Client: The target is a plasmid pRiA4b ORF-3 family protein from Comamonas, possibly a single domain of it: MPPSVSRCAYQLHVQLQGTTPAVWRRLVVAERTSLAQLHRIVQTVLGWHQPQPYCFEIAGQRYGQPNPDDPNDPTMDARRYTLGQLQQHGPVPMAHSVGGGEGVALLRIRVEAVQPLTALLVIPDCLDGRHQPDGSAFDIAAARLRVQALQAQPQKAGECLI

My starting binder is this nanobody: EVQLVESGGGLVQPGGSLRLSCAASGFTFSSAILAWFRQAPGKEREGVSGIFISFGIKYYADSVKGRFTISSDNAKNTVYLQMNSLRPEDTAVYYCARPKALTDLEDLKKTVDYWGKGTLVTVSS

In silico complex, binder last:
Amino acid sequence: MPPSVSRCAYQLHVQLQGTTPAVWRRLVVAERTSLAQLHRIVQTVLGWHQPQPYCFEIAGQRYGQPNPDDPNDPTMDARRYTLGQLQQHGPVPMAHSVGGGEGVALLRIRVEAVQPLTALLVIPDCLDGRHQPDGSAFDIAAARLRVQALQAQPQKAGECLI
Amino acid sequence: EVQLVESGGGLVQPGGSLRLSCAASGFTFSSAILAWFRQAPGKEREGVSGIFISFGIKYYADSVKGRFTISSDNAKNTVYLQMNSLRPEDTAVYYCARPKALTDLEDLKKTVDYWGKGTLVTVSS
Repeated sequence: MPPSVSRCAYQLHVQLQGTTPAVWRRLVVAERTSLAQLHRIVQTVLGWHQPQPYCFEIAGQRYGQPNPDDPNDPTMDARRYTLGQLQQHGPVPMAHSVGGGEGVALLRIRVEAVQPLTALLVIPDCLDGRHQPDGSAFDIAAARLRVQALQAQPQKAGECLI
Repeated sequence: EVQLVESGGGLVQPGGSLRLSCAASGFTFSSAILAWFRQAPGKEREGVSGIFISFGIKYYADSVKGRFTISSDNAKNTVYLQMNSLRPEDTAVYYCARPKALTDLEDLKKTVDYWGKGTLVTVSS
């Protein structure tokens, strides 16, 4: 007997800062997507395949990979926090950084829409985008294949309570 | 010790081409941002082009788009600036630099932690 659970999907706009022409992606992800999973989806859709240090800053709090050797590290574990938890009181912009030591790439991530998670919705997915980071054209068909291959945990279909 | 050594400057006629090189050492090249800046006599140092190597990000000032191309050779730890269709207005000392964050071009200079010594490019009829 499957339980009835209200579930939402998030439409996100991801923009790489400092580029001309603008490099951006539009994604759809489940509300149970962790910030660690979101980082992997963002790397994938931008064509960045190597593991990188990363951080999110959301409402003044840092999320990433806390340093186990520093008990005063204020960084929350990105694996333990989901979009649903962090966006439950309305859309909050997210600053995302990737890289370290020698330099960082900066991204802005915003919630564009919240929609019901249905059995027909492909999750995660890339809906749209412009340009590659090197300025070349964006290949959405290739990006969709790679993003869809990043399996989220199975989600139960339900009605989104907006 | 961080080093950025520019080469390839010189005198060229308008419409000509030059290729600048920046040989880098003392840091992890493949994970760095490297950029070209230029300073004409009596003017502020301005951003020209840059590359964030591990991410494949490239950027250009509007004044050089379509004429200049940035590239890297990771095996040689070297960044190149191919400058085509050169104009007298391109006359400047060109500097290789290491920005620490990719941000808007106006703010990029503020993140630089190391500057090369520069190479002179003169475009004159």

How does it sit?

Consultant: All structures and outcomes here are model predictions, untested by experiment. Numbering runs sequentially along each chain, with no antibody scheme. In the binder's CDR2, Phe52 lies against target residues Gly103 to Ala105, Phe55 and Ile57 meet target Trp48 and its neighbours, and the backbone hydrogen-bonds to target Trp48, Pro133 and Asp134. Target Glu102 touches Thr28 and Ser31 of CDR1 and forms salt bridges with Arg98 and Lys100 of CDR3, whose backbone also pairs with target Val104.

Client: Briefly, D104H and binding?

Consultant: It is predicted to impair it. Binder Asp104 in CDR3 only grazes target Gly18, as does histidine. Elsewhere, binder Thr28 loses touch with target Glu102, but the local contacts offer no clear explanation.

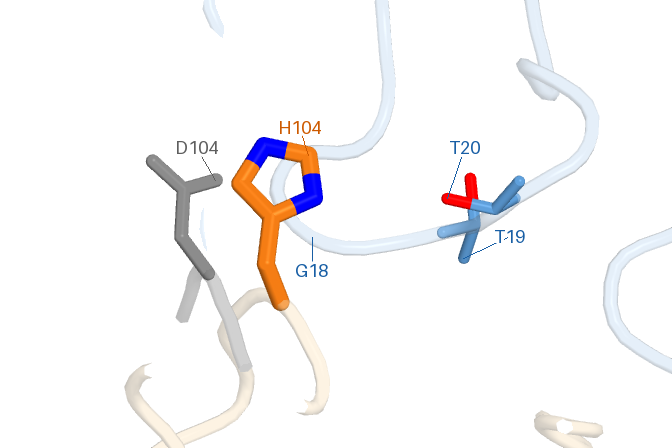
D104H near target Gly18, Thr19 and Thr20, with the old side chain gray, the new one orange and target residues blue. The close-ups each come from a single predicted structure, whose polar contacts are dashed; the description keeps to bonds found in a majority of the models.

Client: Is G56H a downgrade from the incumbent, our best design so far?

Consultant: No, essentially a lateral move in the model. This CDR2 position hydrogen-bonds to target Asp134 backbone to backbone. Histidine keeps that bond and adds nothing, so we stay with glycine.

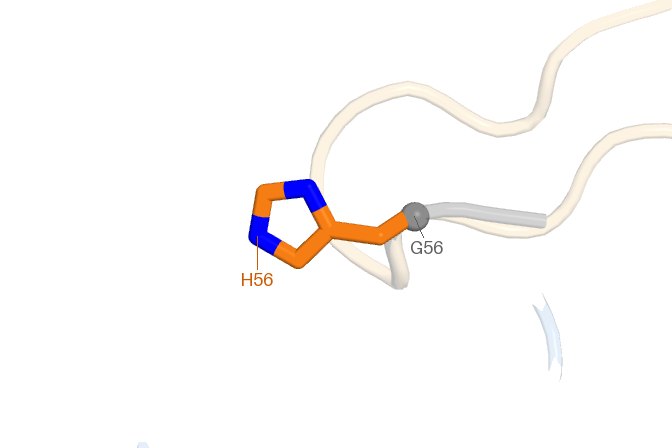
G56H, with no target residue close enough to be drawn.

Client: I'm planning to introduce F52Q. What happens to binding?

Consultant: Predicted binding decreases sharply. Binder Phe52 rests on target Gly103, Val104 and Ala105, and with glutamine the model finds no reliable pose. A flexible polar amide is probably a poor substitute for a flat ring on that nonpolar stretch.

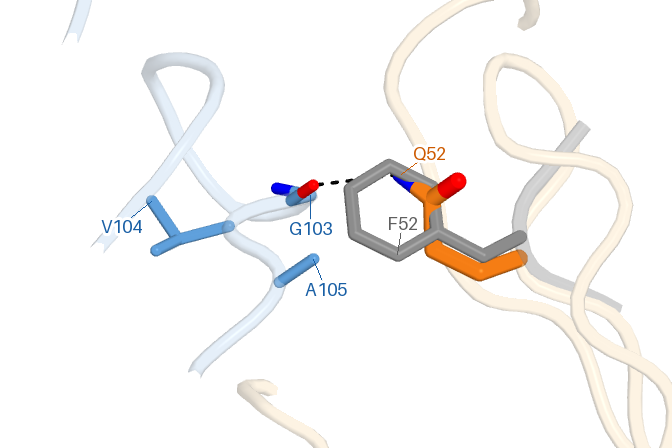
F52Q beside target Gly103, Val104 and Ala105.

Client: Does F55W tighten or loosen the complex?

Consultant: It loosens the modelled complex considerably. Binder Phe55 nestles among target Trp48, Gln52, Val98, Gly99 and Ala105. The tryptophan design has no trustworthy placement, which suggests the larger ring system doesn't fit there.

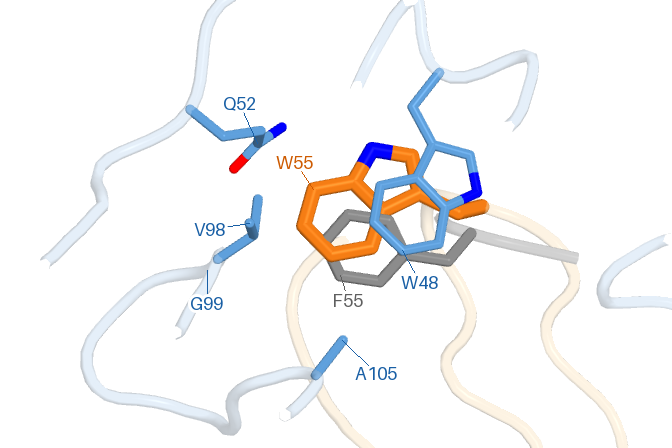
F55W among target Trp48, Gln52, Val98, Gly99 and Ala105.

Client: How does T103H fare against the incumbent?

Consultant: It fares worse in the prediction. Binder Thr103 in CDR3 just brushes target Gly18, and with histidine the docking becomes uncertain. So faint a contact doesn't explain the loss.

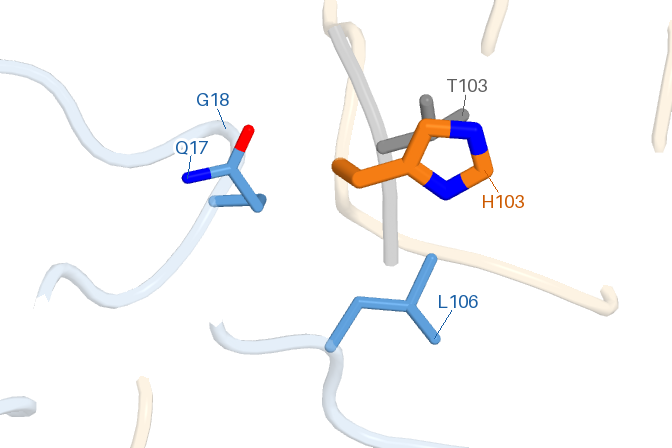
T103H near target Gln17, Gly18 and Leu106.

Client: Is K100D bad news for binding?

Consultant: Yes, very bad news, computationally. Binder Lys100 forms a salt bridge with target Glu102 and hydrogen-bonds to the target backbone at Gly101, Glu102 and Val104. Aspartate yields no convincing pose, presumably because a short acid now faces another acid where a long, positive side chain complemented it.

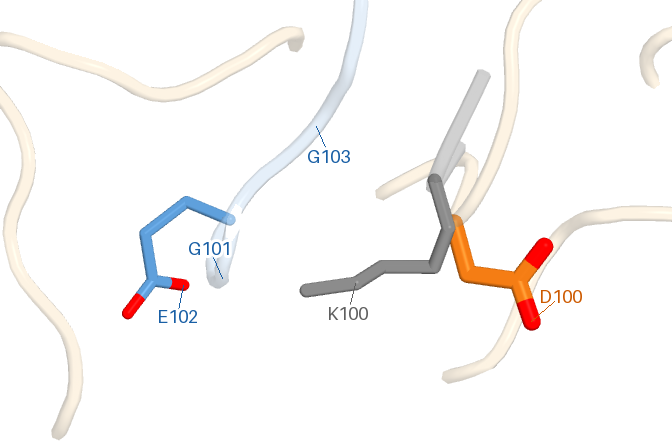
K100D, laid onto the earlier design's pose, beside target Gly101, Glu102 and Gly103.

Client: And the effect of F52L?

Consultant: It badly impairs predicted binding. The model cannot settle on a complex once leucine replaces the ring over target Gly103 to Ala105. Leucine is hydrophobic too, so the site appears to need phenylalanine's breadth or flatness as well.

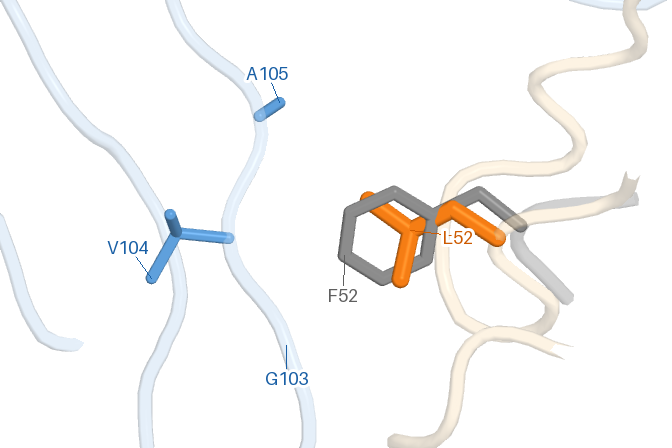
F52L beside target Gly103, Val104 and Ala105.

Client: Should I consider G56W a downgrade?

Consultant: Yes, a predicted downgrade. Binder Gly56 has its backbone bond to target Asp134, whereas the tryptophan design can't be placed with confidence. Since histidine is tolerated, glycine isn't essential, but tryptophan may be too bulky.

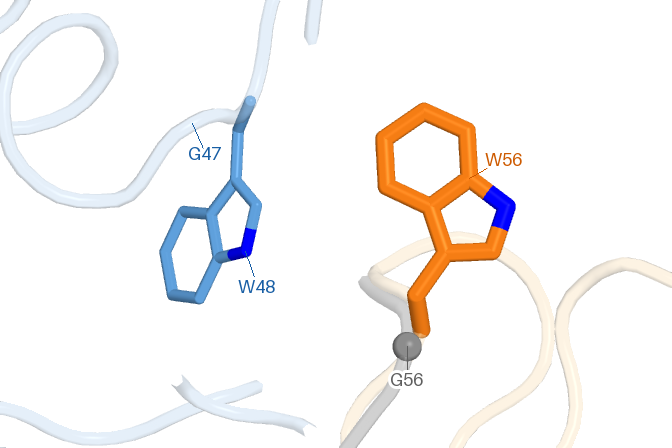
G56W near target Gly47 and Trp48.

Client: Suppose I introduce A32I. What does binding do?

Consultant: It is expected to decrease steeply. Binder Ala32 in CDR1 sits at the fringe of target Glu102, and isoleucine leaves the pose in doubt. A larger side chain might disturb the loops gathered around that glutamate.

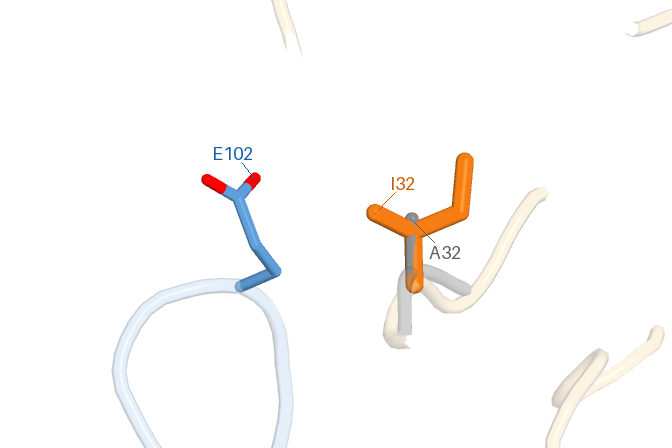
A32I beside target Glu102.

Client: Is the complex tighter or looser with I33V?

Consultant: Much looser, as modelled. Binder Ile33 in CDR1 only skims target Glu102, Gly103 and Val104, yet trimming it by a methyl group leaves no dependable pose. Those light contacts don't account for it; perhaps isoleucine supports neighbouring binder residues.

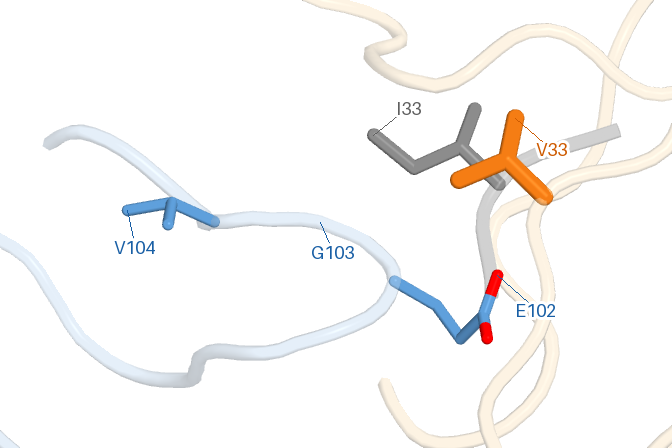
I33V beside target Glu102, Gly103 and Val104.

Client: How does F52T fare?

Consultant: Far worse, by prediction. With threonine in place of the ring on target Gly103 to Ala105, the binding mode is unresolved. Like glutamine and leucine, it probably cannot cover the surface that phenylalanine does.

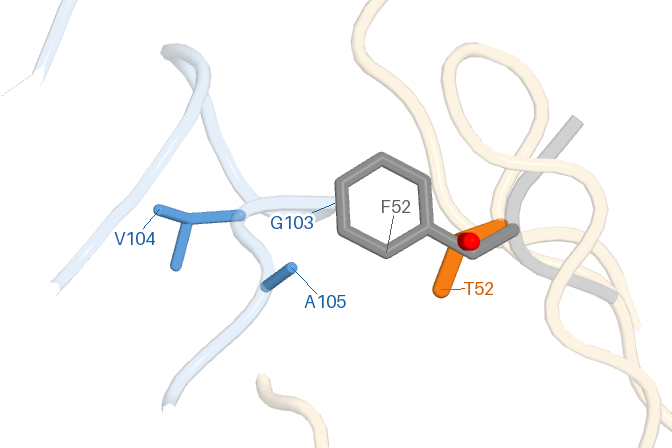
F52T beside target Gly103, Val104 and Ala105.

Client: Does L102W spell bad news?

Consultant: No, it's good news for predicted binding. Binder Leu102 in CDR3 offers just a backbone bond to target Val104. Tryptophan keeps it, lies against target Gly18 and hydrogen-bonds to that residue's backbone. Glycine leaves its backbone accessible, which plausibly suits a broad ring with an NH donor. Binder Lys100 gives up its bonds to the backbone of target Glu102 and Val104, but this design still becomes the incumbent.

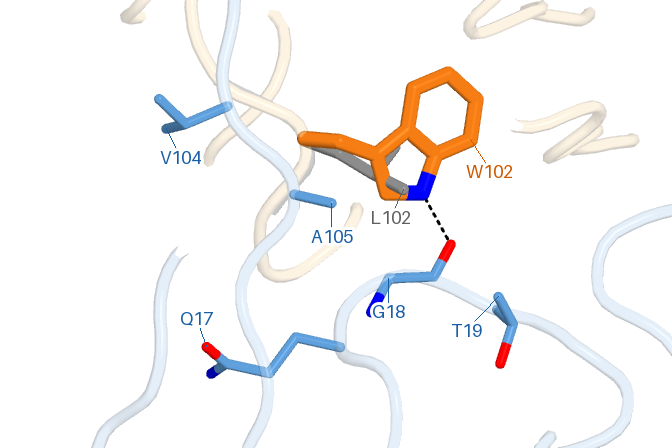
L102W near target Gln17, Gly18, Thr19, Val104 and Ala105.

Client: With that carried forward, I57V and binding?

Consultant: The prediction is a severe impairment. Binder Ile57 contacts target Leu16, Trp48 and Pro133, and the shorter valine no longer reaches Trp48. Binder Trp102 also stops resting on target Gly18, although binder Asp104 gains a hydrogen bond to that glycine's backbone. Filling this hydrophobic patch seems to matter more than the new bond.

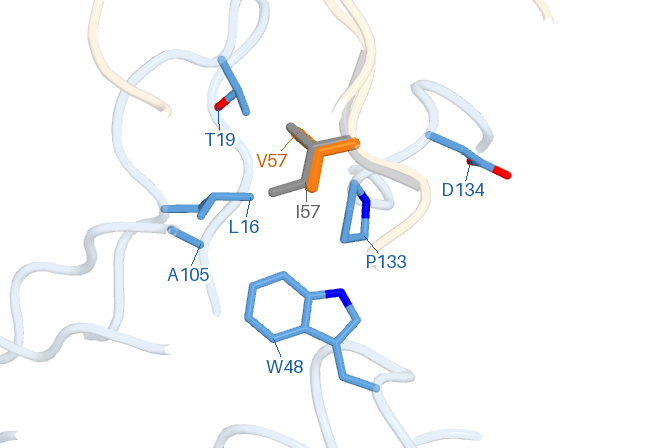
I57V among target Leu16, Trp48, Ala105 and Pro133.

Client: Would F55Y count as a downgrade?

Consultant: Yes, the model makes it a downgrade. Like phenylalanine, tyrosine contacts target Trp48, Gln52 and Val98. It loses target Ala105 and adds hydrogen bonds to target Gln52 and the Gly99 backbone. Those bonds may not repay the cost of accommodating a hydroxyl and stripping away its water.

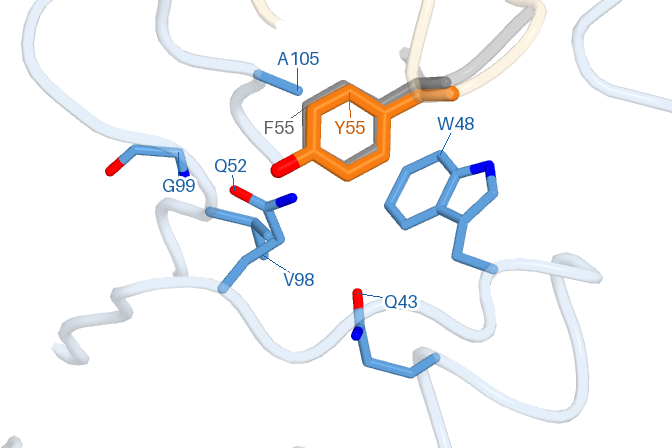
F55Y among target Trp48, Gln52, Val98, Gly99 and Ala105.

Client: What happens to binding if I introduce F55L?

Consultant: Predicted binding increases, making this the incumbent. Leucine keeps the backbone bond to target Trp48 and the contacts with target Trp48, Gln52 and Val98. It lets go of target Ala105, which binder Trp102 now touches, and binder Lys100 regains its backbone bond to target Val104. A more compact hydrophobic side chain may let CDR3 settle better.

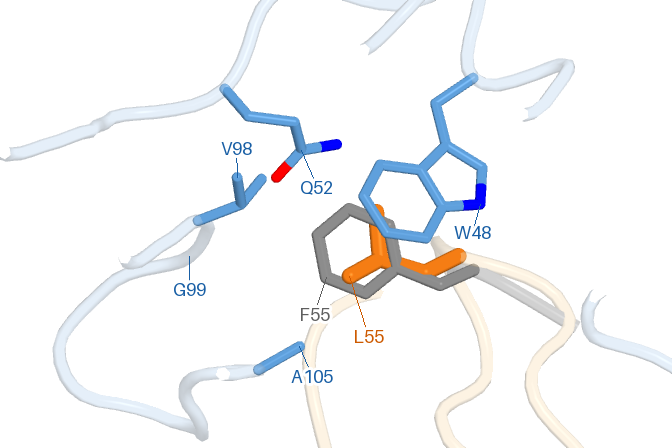
F55L among target Trp48, Gln52, Val98, Gly99 and Ala105.

Client: Does adding A101V tighten or loosen the complex?

Consultant: It tightens the computed complex. Binder Ala101 in CDR3 hardly meets target Val104, while valine reaches target Leu106. The extra methyl groups probably bury more nonpolar surface on that strand. This replacement joins L102W and F55L in the incumbent.

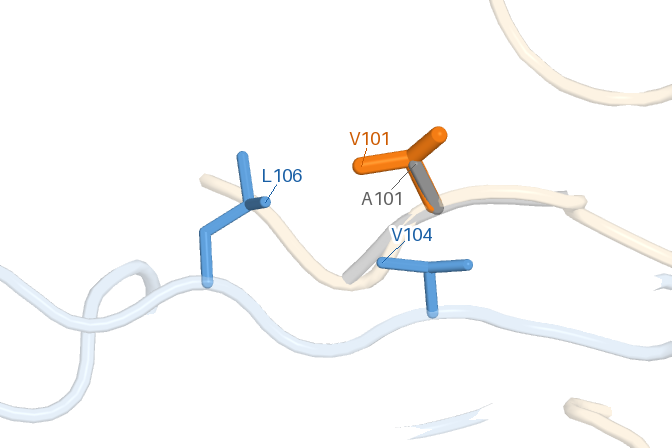
A101V beside target Val104 and Leu106.

Client: How does L55V compare with that incumbent?

Consultant: It is predicted to fare much worse. Valine holds on to target Trp48 but falls short of Gln52 and Val98, which leucine reaches. Binder Trp102 also loses target Ala105, and binder Lys100 loses a bond to the target Glu102 backbone, present again in the incumbent. Valine appears too small for this site, just as tryptophan appears too large.

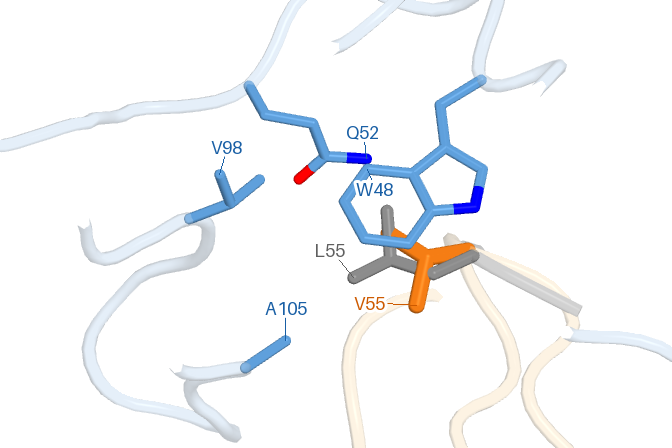
L55V among target Trp48, Gln52, Val98 and Ala105.

Client: Is A32Y bad news for the binder?

Consultant: Yes, very bad news in the model. Tyrosine presses against target Glu102, which alanine scarcely touches. But that glutamate loses its contact with binder Thr28, its salt bridge with binder Arg98 and the bond from its backbone to binder Lys100. Together with the isoleucine result, this suggests that bulk here crowds out better partners.

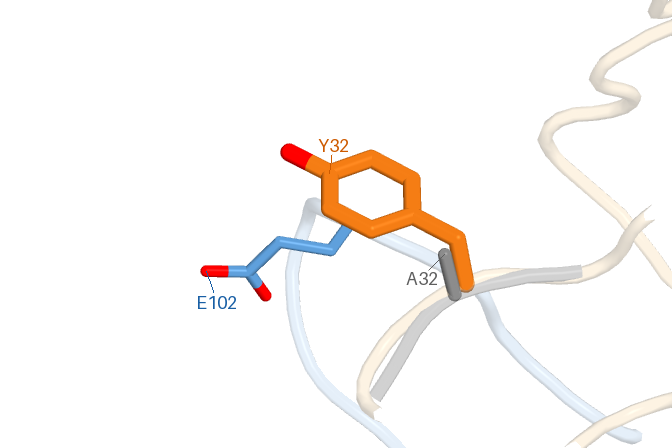
A32Y beside target Glu102.

Client: Which design is best overall?

Consultant: The one with F55L+A101V+L102W, which has a confidently modelled interface and is predicted to bind far better than the start: EVQLVESGGGLVQPGGSLRLSCAASGFTFSSAILAWFRQAPGKEREGVSGIFISLGIKYYADSVKGRFTISSDNAKNTVYLQMNSLRPEDTAVYYCARPKVWTDLEDLKKTVDYWGKGTLVTVSS

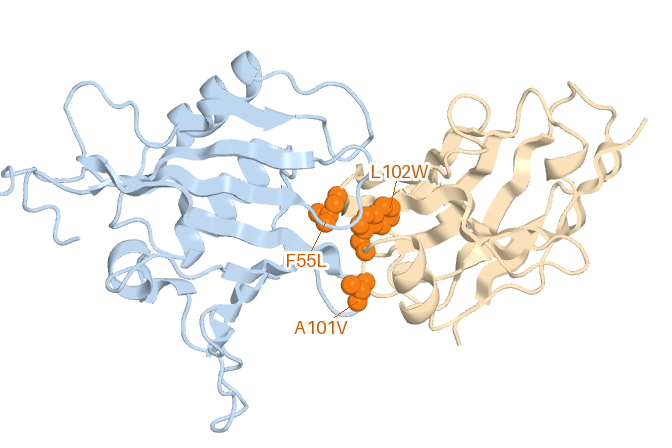
The whole final complex, with the target pale blue, the binder pale orange and side chains that differ from the start as orange spheres.

Client: So what does this target want from a binder?

Consultant: The predictions favor closely fitted hydrophobic side chains alongside backbone hydrogen bonds. In CDR2, that means phenylalanine at 52 over target Gly103 to Ala105, leucine at 55 against target Trp48, Gln52 and Val98, and isoleucine at 57 spanning target Leu16, Trp48 and Pro133. In CDR3, they favor valine at 101 for target Leu106 and tryptophan at 102 for target Gly18 and Ala105. Target Glu102 is served by the positive charges of binder Lys100 and Arg98, though only the lysine is probed here, with a small alanine at binder position 32 and isoleucine at 33.

They disfavor an acid at binder position 100, bulk at 32, losing the ring at 52, shortening 33 or 57, and valine, tyrosine or tryptophan at 55. Histidine at 103 or 104 and tryptophan at 56 also lower predicted binding. As tyrosine at 32 and 55 shows, a new contact or hydrogen bond can still leave the modelled complex weaker, so judge each replacement by what the whole interface keeps.